# Designing a minibinder against a hydrogenase maturation protease

The surface that this binder covers on the hydrogenase maturation protease of Immundisolibacter is formed by two helical stretches and their neighboring loops. A phenylalanine and several leucines make it largely nonpolar, while acidic side chains and exposed backbone offer polar partners.

Target sequence: MRQRVLGIGNGARRDDGVGVWVAQALAARLGDSLDVRVLGDDGFQLVDALGGIDAALLIDAVQSGAPPGTVHRFDAAREPLPPALLRCSTHLLGVAEAVELARALGQLPARVAVYGIEGADFGLGEGLSAPVAAAAAGLVEELATNLTDPPCTNTP

The starting design is a 63-residue minibinder that meets this surface with two helices.

Starting sequence: PSPPMRRIIELYGEVNRRIREAKLKIRMQGASKAAVRELAKLERQRRELERMFPQLKRREAAQ

The two are predicted to dock like this:
Amino acid sequence: MRQRVLGIGNGARRDDGVGVWVAQALAARLGDSLDVRVLGDDGFQLVDALGGIDAALLIDAVQSGAPPGTVHRFDAAREPLPPALLRCSTHLLGVAEAVELARALGQLPARVAVYGIEGADFGLGEGLSAPVAAAAAGLVEELATNLTDPPCTNTP
Amino acid sequence: PSPPMRRIIELYGEVNRRIREAKLKIRMQGASKAAVRELAKLERQRRELERMFPQLKRREAAQ
């Protein structure tokens, strides 16, 4: 099974860098055996990065009104991502639309897990706010465990 | 063209329009670091679309 971790965001925009942070932490912890990519907020890179793989794991910041640090979990292979999953922006192609475009083109992997971490601060600058940093660290532990131990074999 | 391909064509046109605007801005106002970065981003986006969908270059050339 060919799997890819996709950290999405902008590290120069505080909590908008959380997906990048998690992906880089996983790469540092698990080494070259893990296929990890860091993508910007625009969806063109994402459409390309979803092709030719069996499973994708996306991590991104969200701004939905939930408390900062809330981790939202979606199965994007099964259902579309909410239209307001990510902040509205001037980007030509957002993450949610990019996933739906890949699906319509027949290029979406059979498994697509999406983790959205609720951000608190999207201003200019590096570094995650405290609640977002705590959530990101917890997610790295969760994902590192799951990725080093193959998913528990289903008994189908 | 299929609905997803129509969307791709629309995105390609928008990228090209923004590239023209960014180049004009640089010519009229100078090549600030921000303006150069924006143009480079747009040109990367165009290259990615053209690599994924080579037929886009034929449509552009035919206009």

The binder's first helix runs past target Leu92, Glu97 and Leu101, and its second past target Asp42, Phe44, Asp48 and Leu105. Every structure and effect described here is computed, and none has been measured in a laboratory. Each step applies a pair of swaps to the current lead, meaning the best design so far, and is judged against it.

1. The swaps M52W and P54K both fall in the second helix, where binder Met52 rests against target Asp48 and binder Pro54 has no consistent partner. The pair is predicted to strengthen binding greatly, and the variant becomes the current lead. The new Trp52 touches target Phe44, Val47, Leu93, Leu101 and Leu105 and hydrogen-bonds to Asp48. Binder Gln55 gains hydrogen bonds to the target's Leu105 backbone and to Gln107, while the first helix sheds some nonpolar contacts. An indole ring plausibly suits this site because it combines a broad nonpolar face with a hydrogen-bond donor. Binder Lys54 makes no lasting contact, but removing a proline may steady the helix, so the credit cannot be divided.

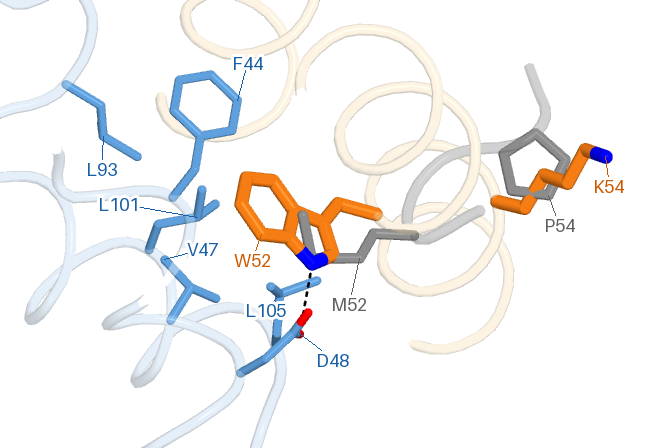
M52W and P54K with target Phe44, Val47, Asp48, Leu93, Leu101 and Leu105, showing old side chains in gray, new ones in orange and target residues in blue. Only one of the repeated predictions is pictured each time, with dashes for its possible hydrogen bonds; only those that persist from model to model count as bonds in the text.

2. L11N replaces a first-helix leucine that touches target Leu92, and L42F replaces a second-helix leucine with no regular target contact. The result is computed to be strongly unfavorable, and the lead stands. The binder can no longer be placed reliably, so there are no new contacts to read. A polar amide is probably a poor neighbor for a leucine, although the added phenylalanine may also matter.

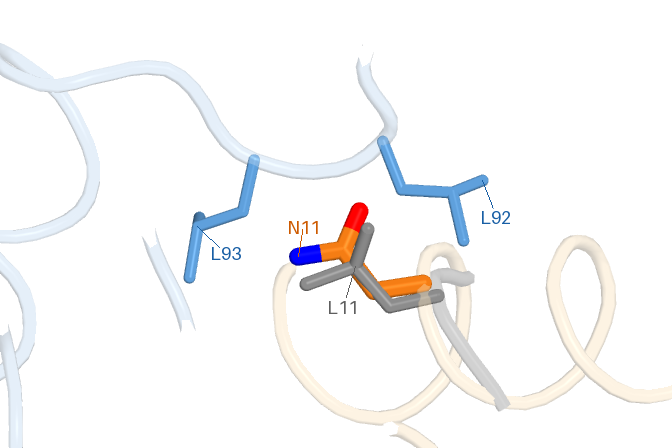
L11N beside target Leu92 and Leu93.

3. Two arginines change in R18K and R59V. Binder Arg18, in the first helix, lies against target Leu92, while binder Arg59, late in the second, hydrogen-bonds to the backbone of target Ala104 and touches Leu105 and Gly106. Predicted binding is essentially unchanged, and the swaps are not kept. The lysine preserves the contact with target Leu92, whereas the valine only grazes target Ala104 and Leu105. The lost hydrogen bond seems to be worth little, perhaps because water competes for it at the edge of the site.

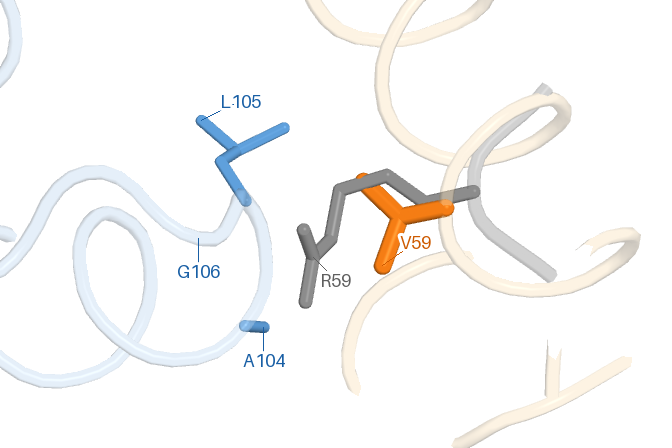
R59V with target Ala104, Leu105 and Gly106.

4. In the second helix, Q45D alters a glutamine that meets target Phe44, and L56W a leucine that meets target Ala104. Together they are predicted to weaken binding sharply and are discarded. No trustworthy arrangement of the complex emerges. Tryptophan may be too large for the leucine's place, but this step cannot separate its effect from that of the new charge.

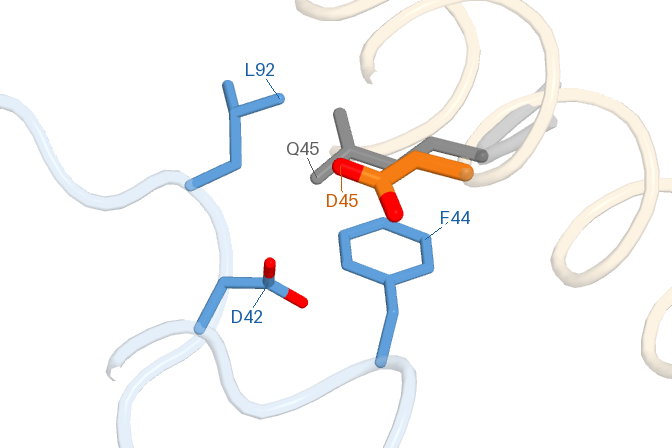
Q45D near target Asp42, Phe44 and Leu92.

5. Q45R is paired with Q55E. Binder Gln45 touches target Phe44, and binder Gln55 rests on target Leu105 while hydrogen-bonding to its backbone and to target Gln107. This combination is computed to be highly unfavorable and is dropped. The binder settles in a different orientation, with neither new residue in lasting contact. Glutamate cannot donate a hydrogen bond as glutamine does, which may remove an anchor, though the long arginine could also contribute to the shift.

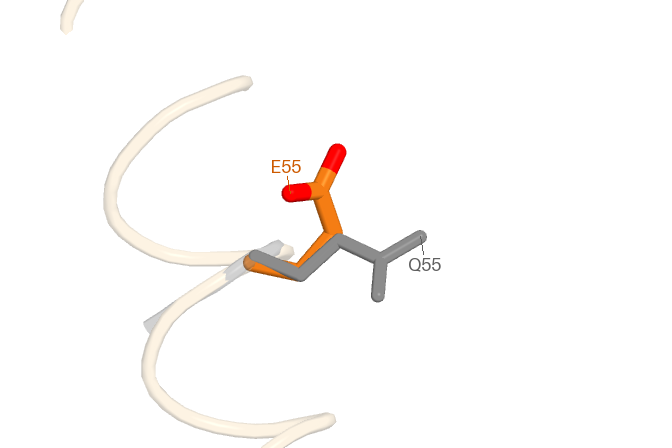
The binder's old and new side chains for Q55E.

6. W52M restores the original methionine, and Q55K accompanies it. Binder Trp52 spans the target's nonpolar patch from Phe44 to Leu105 and bonds to Asp48, while binder Gln55 links to target Leu105 and Gln107. Binding is predicted to weaken greatly, leaving the lead in place. The variant's position on the target is uncertain. A likely reading is that two flexible chains reproduce neither the ring's coverage nor the amide's hydrogen-bond geometry.

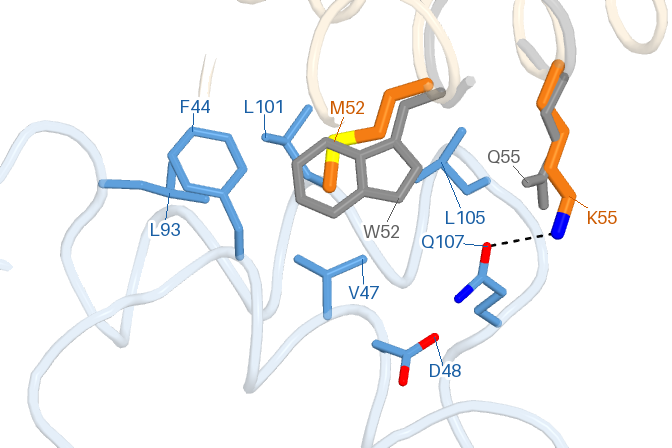
W52M and Q55K with target Phe44, Val47, Asp48, Leu93, Leu101, Leu105 and Gln107.

7. R7V and L56D affect one helix each. Binder Arg7 forms a salt bridge with target Glu97 and a hydrogen bond to the Leu92 backbone, and binder Leu56 covers target Ala104. The pair is computed to be very unfavorable and is set aside. With no dependable model of the complex, the cause is open. Placing a carboxylate against the alanine's methyl group could be costly, as could exchanging the arginine for valine, a poor helix former.

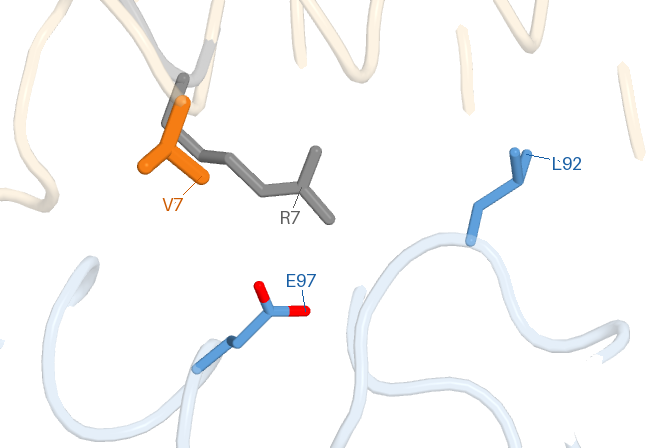
R7V beside target Leu92 and Glu97.

8. L49V shortens a second-helix leucine that touches target Phe44, while W52M removes the indole that meets the same ring and its nonpolar neighbors. These swaps are predicted to weaken binding severely, and neither is retained. Again the binder finds no well-defined placement. The two positions lie a helical turn apart, so shrinking both probably hollows out one continuous contact surface.

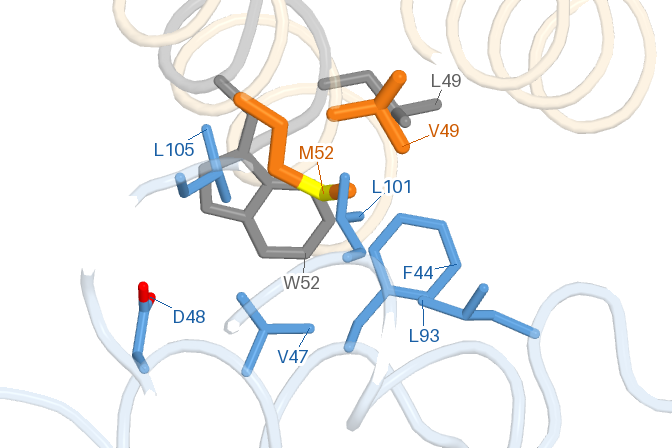
L49V and W52M with target Phe44, Val47, Asp48, Leu93, Leu101 and Leu105.

9. R44K changes a second-helix arginine with no consistent contact in the current lead, and R59L changes the one that reaches target Ala104, Leu105 and Gly106. The computed effect is neutral, so the lead is unchanged. Binder Lys44 also lacks a partner, and binder Leu59 touches only target Leu105. As in step 3, the backbone hydrogen bond from binder position 59 appears dispensable.

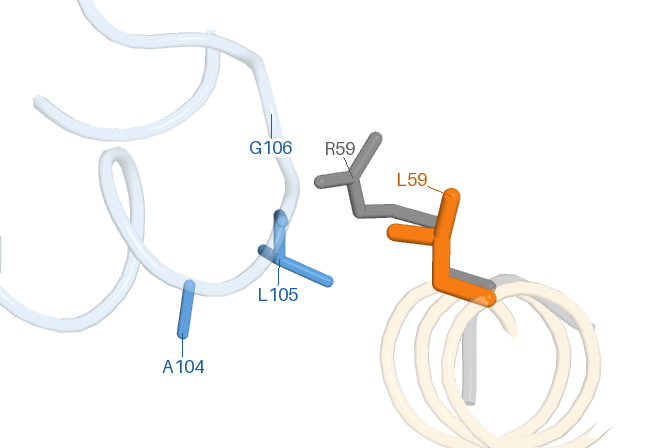
R59L with target Ala104, Leu105 and Gly106.

10. Q45H replaces the glutamine beside target Phe44, and W52M the tryptophan on the central nonpolar patch. The variant is computed to be far less favorable than the lead and is not adopted. Binder His45 touches target Phe44 and hydrogen-bonds to Asp42. Binder Met52 still reaches target Phe44, Val47, Leu101 and Leu105, but misses Leu93 and the bond to Asp48. Despite some added nonpolar contacts elsewhere, binder Arg51 loses its salt bridge to target Asp48, and binder Arg7 its backbone hydrogen bond. W52M has now accompanied large predicted losses with three different partners, which suggests that the indole matters.

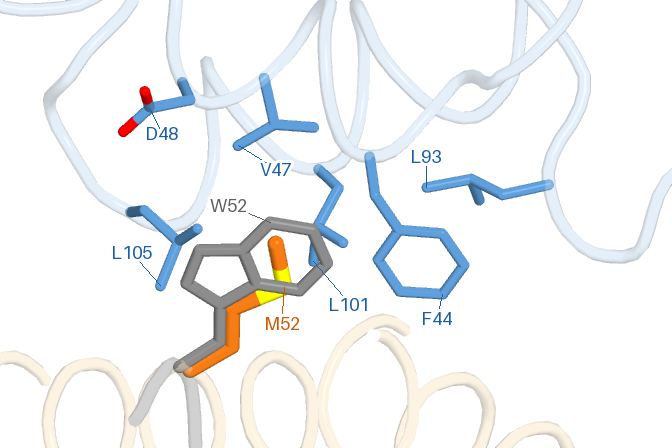
W52M among target Phe44, Val47, Asp48, Leu93, Leu101 and Leu105.

11. R7L removes the arginine bonded to target Glu97 and the Leu92 backbone, and Q45D replaces the glutamine against target Phe44. The pair is predicted to strengthen binding, and both swaps enter the current lead. Binder Leu7 rests against target Glu97, while binder Asp45 keeps the contact with target Phe44 but sits near the like charge of Asp42. The contacts do not explain the gain. The result does show that Q45D can be tolerated, which points toward L56W as the trouble in step 4.

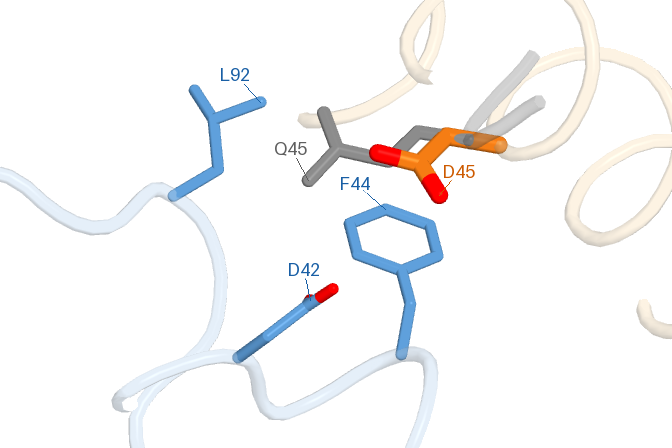
Q45D with target Asp42, Phe44 and Leu92.

12. E14D and L49A each shorten a side chain. Binder Glu14, in the first helix, touches target Leu92, and binder Leu49 touches target Phe44. The change is computed to be unfavorable and is not carried forward. The aspartate maintains its contact, but the alanine scarcely reaches target Phe44, which binder Leu11 now meets. Poorer coverage of that ring is a plausible cause, as is aspartate's lower tendency to form a helix.

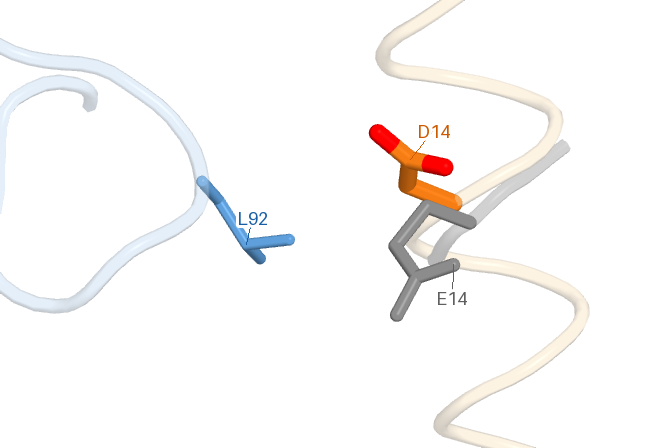
E14D beside target Leu92.

13. L11F and R18Y put aromatic rings at two first-helix positions that both touch target Leu92. They are predicted to weaken binding, so the lead stays. Binder Phe11 spreads across target Leu92, Leu93 and Glu97, while binder Tyr18 meets target His91 instead of Leu92. Touching more residues need not mean a better fit, and these rigid rings may follow the target loop less well than the side chains they replace.

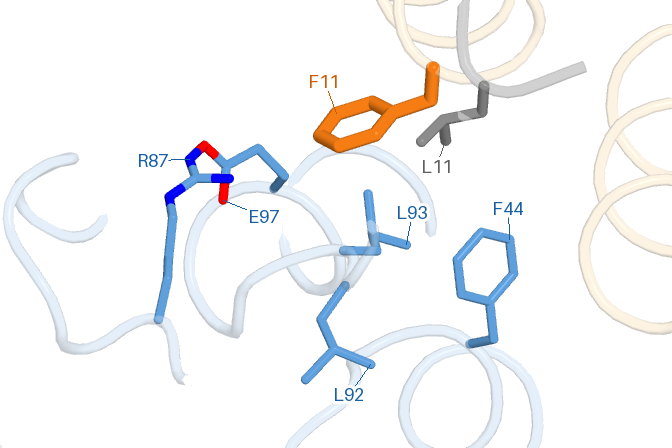
L11F with target Phe44, Arg87, Leu92, Leu93 and Glu97.

14. R18H alters the arginine on target Leu92, and D45F alters the aspartate that touches target Phe44 close to Asp42. Computation finds the pair strongly unfavorable, and it is dropped. Binder Phe45 contacts target Phe44 and Leu92, but binder His18 only brushes the latter. Binder Arg44 gains a contact with target Phe44, while binder Glu14 and Leu49 lose their nonpolar contacts and Gln55 loses its backbone hydrogen bond. The larger side chain at position 45 may wedge the binder out of register, although the histidine could share the blame.

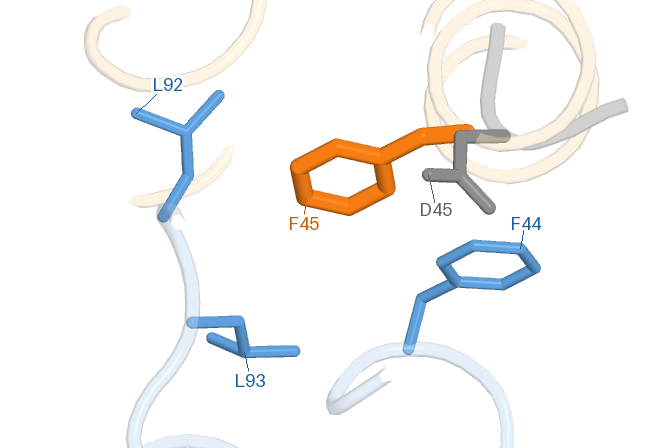
D45F with target Phe44, Leu92 and Leu93.

15. R18Q and L56F replace the binder's arginine on target Leu92 and its leucine on target Ala104. A large weakening of binding is predicted, and the lead is retained. The glutamine still touches target Leu92, and the phenylalanine reaches both target Ala104 and Leu105, yet binder Gln55 again loses its bond to the target's Leu105 backbone. Extra bulk at position 56 may displace that neighbor, a reading consistent with step 4, though neither swap is tested alone.

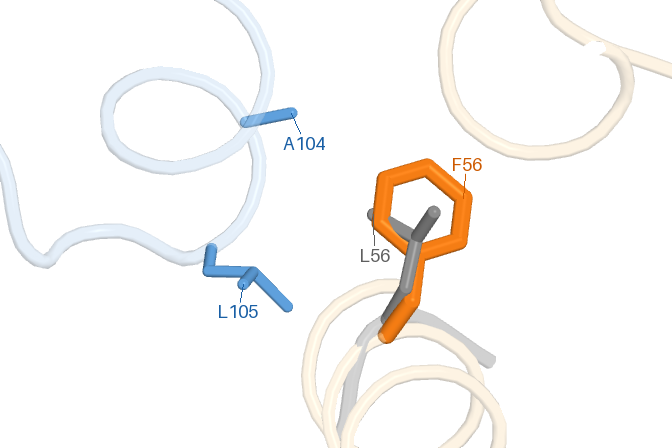
L56F beside target Ala104 and Leu105.

16. I8L reshapes a first-helix isoleucine that touches target Leu101, and E48S removes a second-helix glutamate lying near the like charge of target Asp48. The pair is computed to be favorable, and the variant becomes the current lead. Binder Leu8 keeps the contact with target Leu101, while binder Ser48 only skims target Phe44 and Asp48. Relief of charge repulsion is a reasonable explanation, and leucine's stronger preference for a helix may also help.

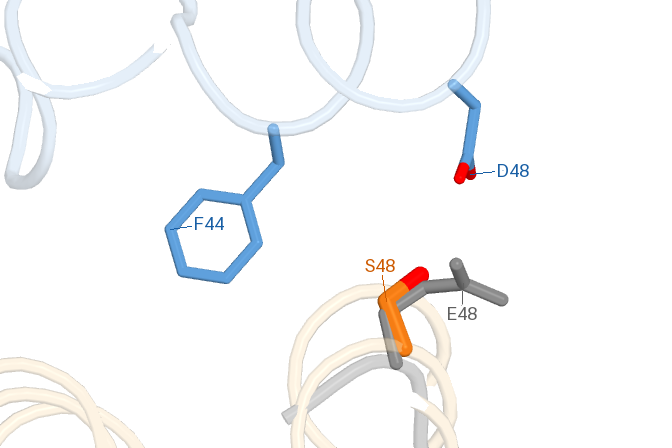
E48S with target Phe44 and Asp48.

The best design overall comes from step 16 and carries R7L, I8L, Q45D, E48S, M52W and P54K. It is predicted to bind far more strongly than the starting design, with a confidently modelled interface.

Final sequence: PSPPMRLLIELYGEVNRRIREAKLKIRMQGASKAAVRELAKLERDRRSLERWFKQLKRREAAQ

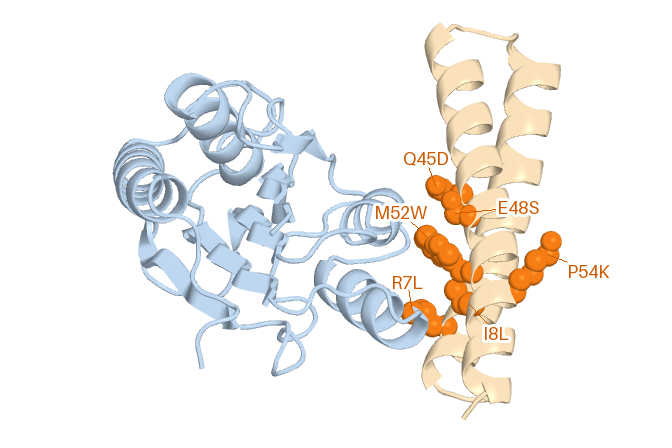
The whole final complex, with the target in pale blue, the binder in pale orange and the side chains that differ from the start as orange spheres.

For this target, the predictions favor a tryptophan at binder position 52, spread over target Phe44, Val47, Leu101 and Leu105. Around it they favor leucines at binder positions 8, 11, 49 and 56, facing target Leu101, Leu92, Phe44 and Ala104 respectively. Glutamine at binder position 55 supplies hydrogen bonds to the target's Leu105 backbone and Gln107. At the acidic edge, binder Lys41 and Arg51 pair with target Asp42 and Asp48, and a small neutral residue appears to suit binder position 48. Charge matching is not a complete guide, since the favored design accepts Asp45 and gives up the Arg7 salt bridge, and binder positions 44 and 59 tolerate the changes tried.

Because the swaps come in pairs, these preferences remain inferences. The predictions argue against shrinking binder positions 49 or 52, putting a charge at 55 or 56, making 11 polar, or adding aromatic bulk at 11, 18, 45 or 56.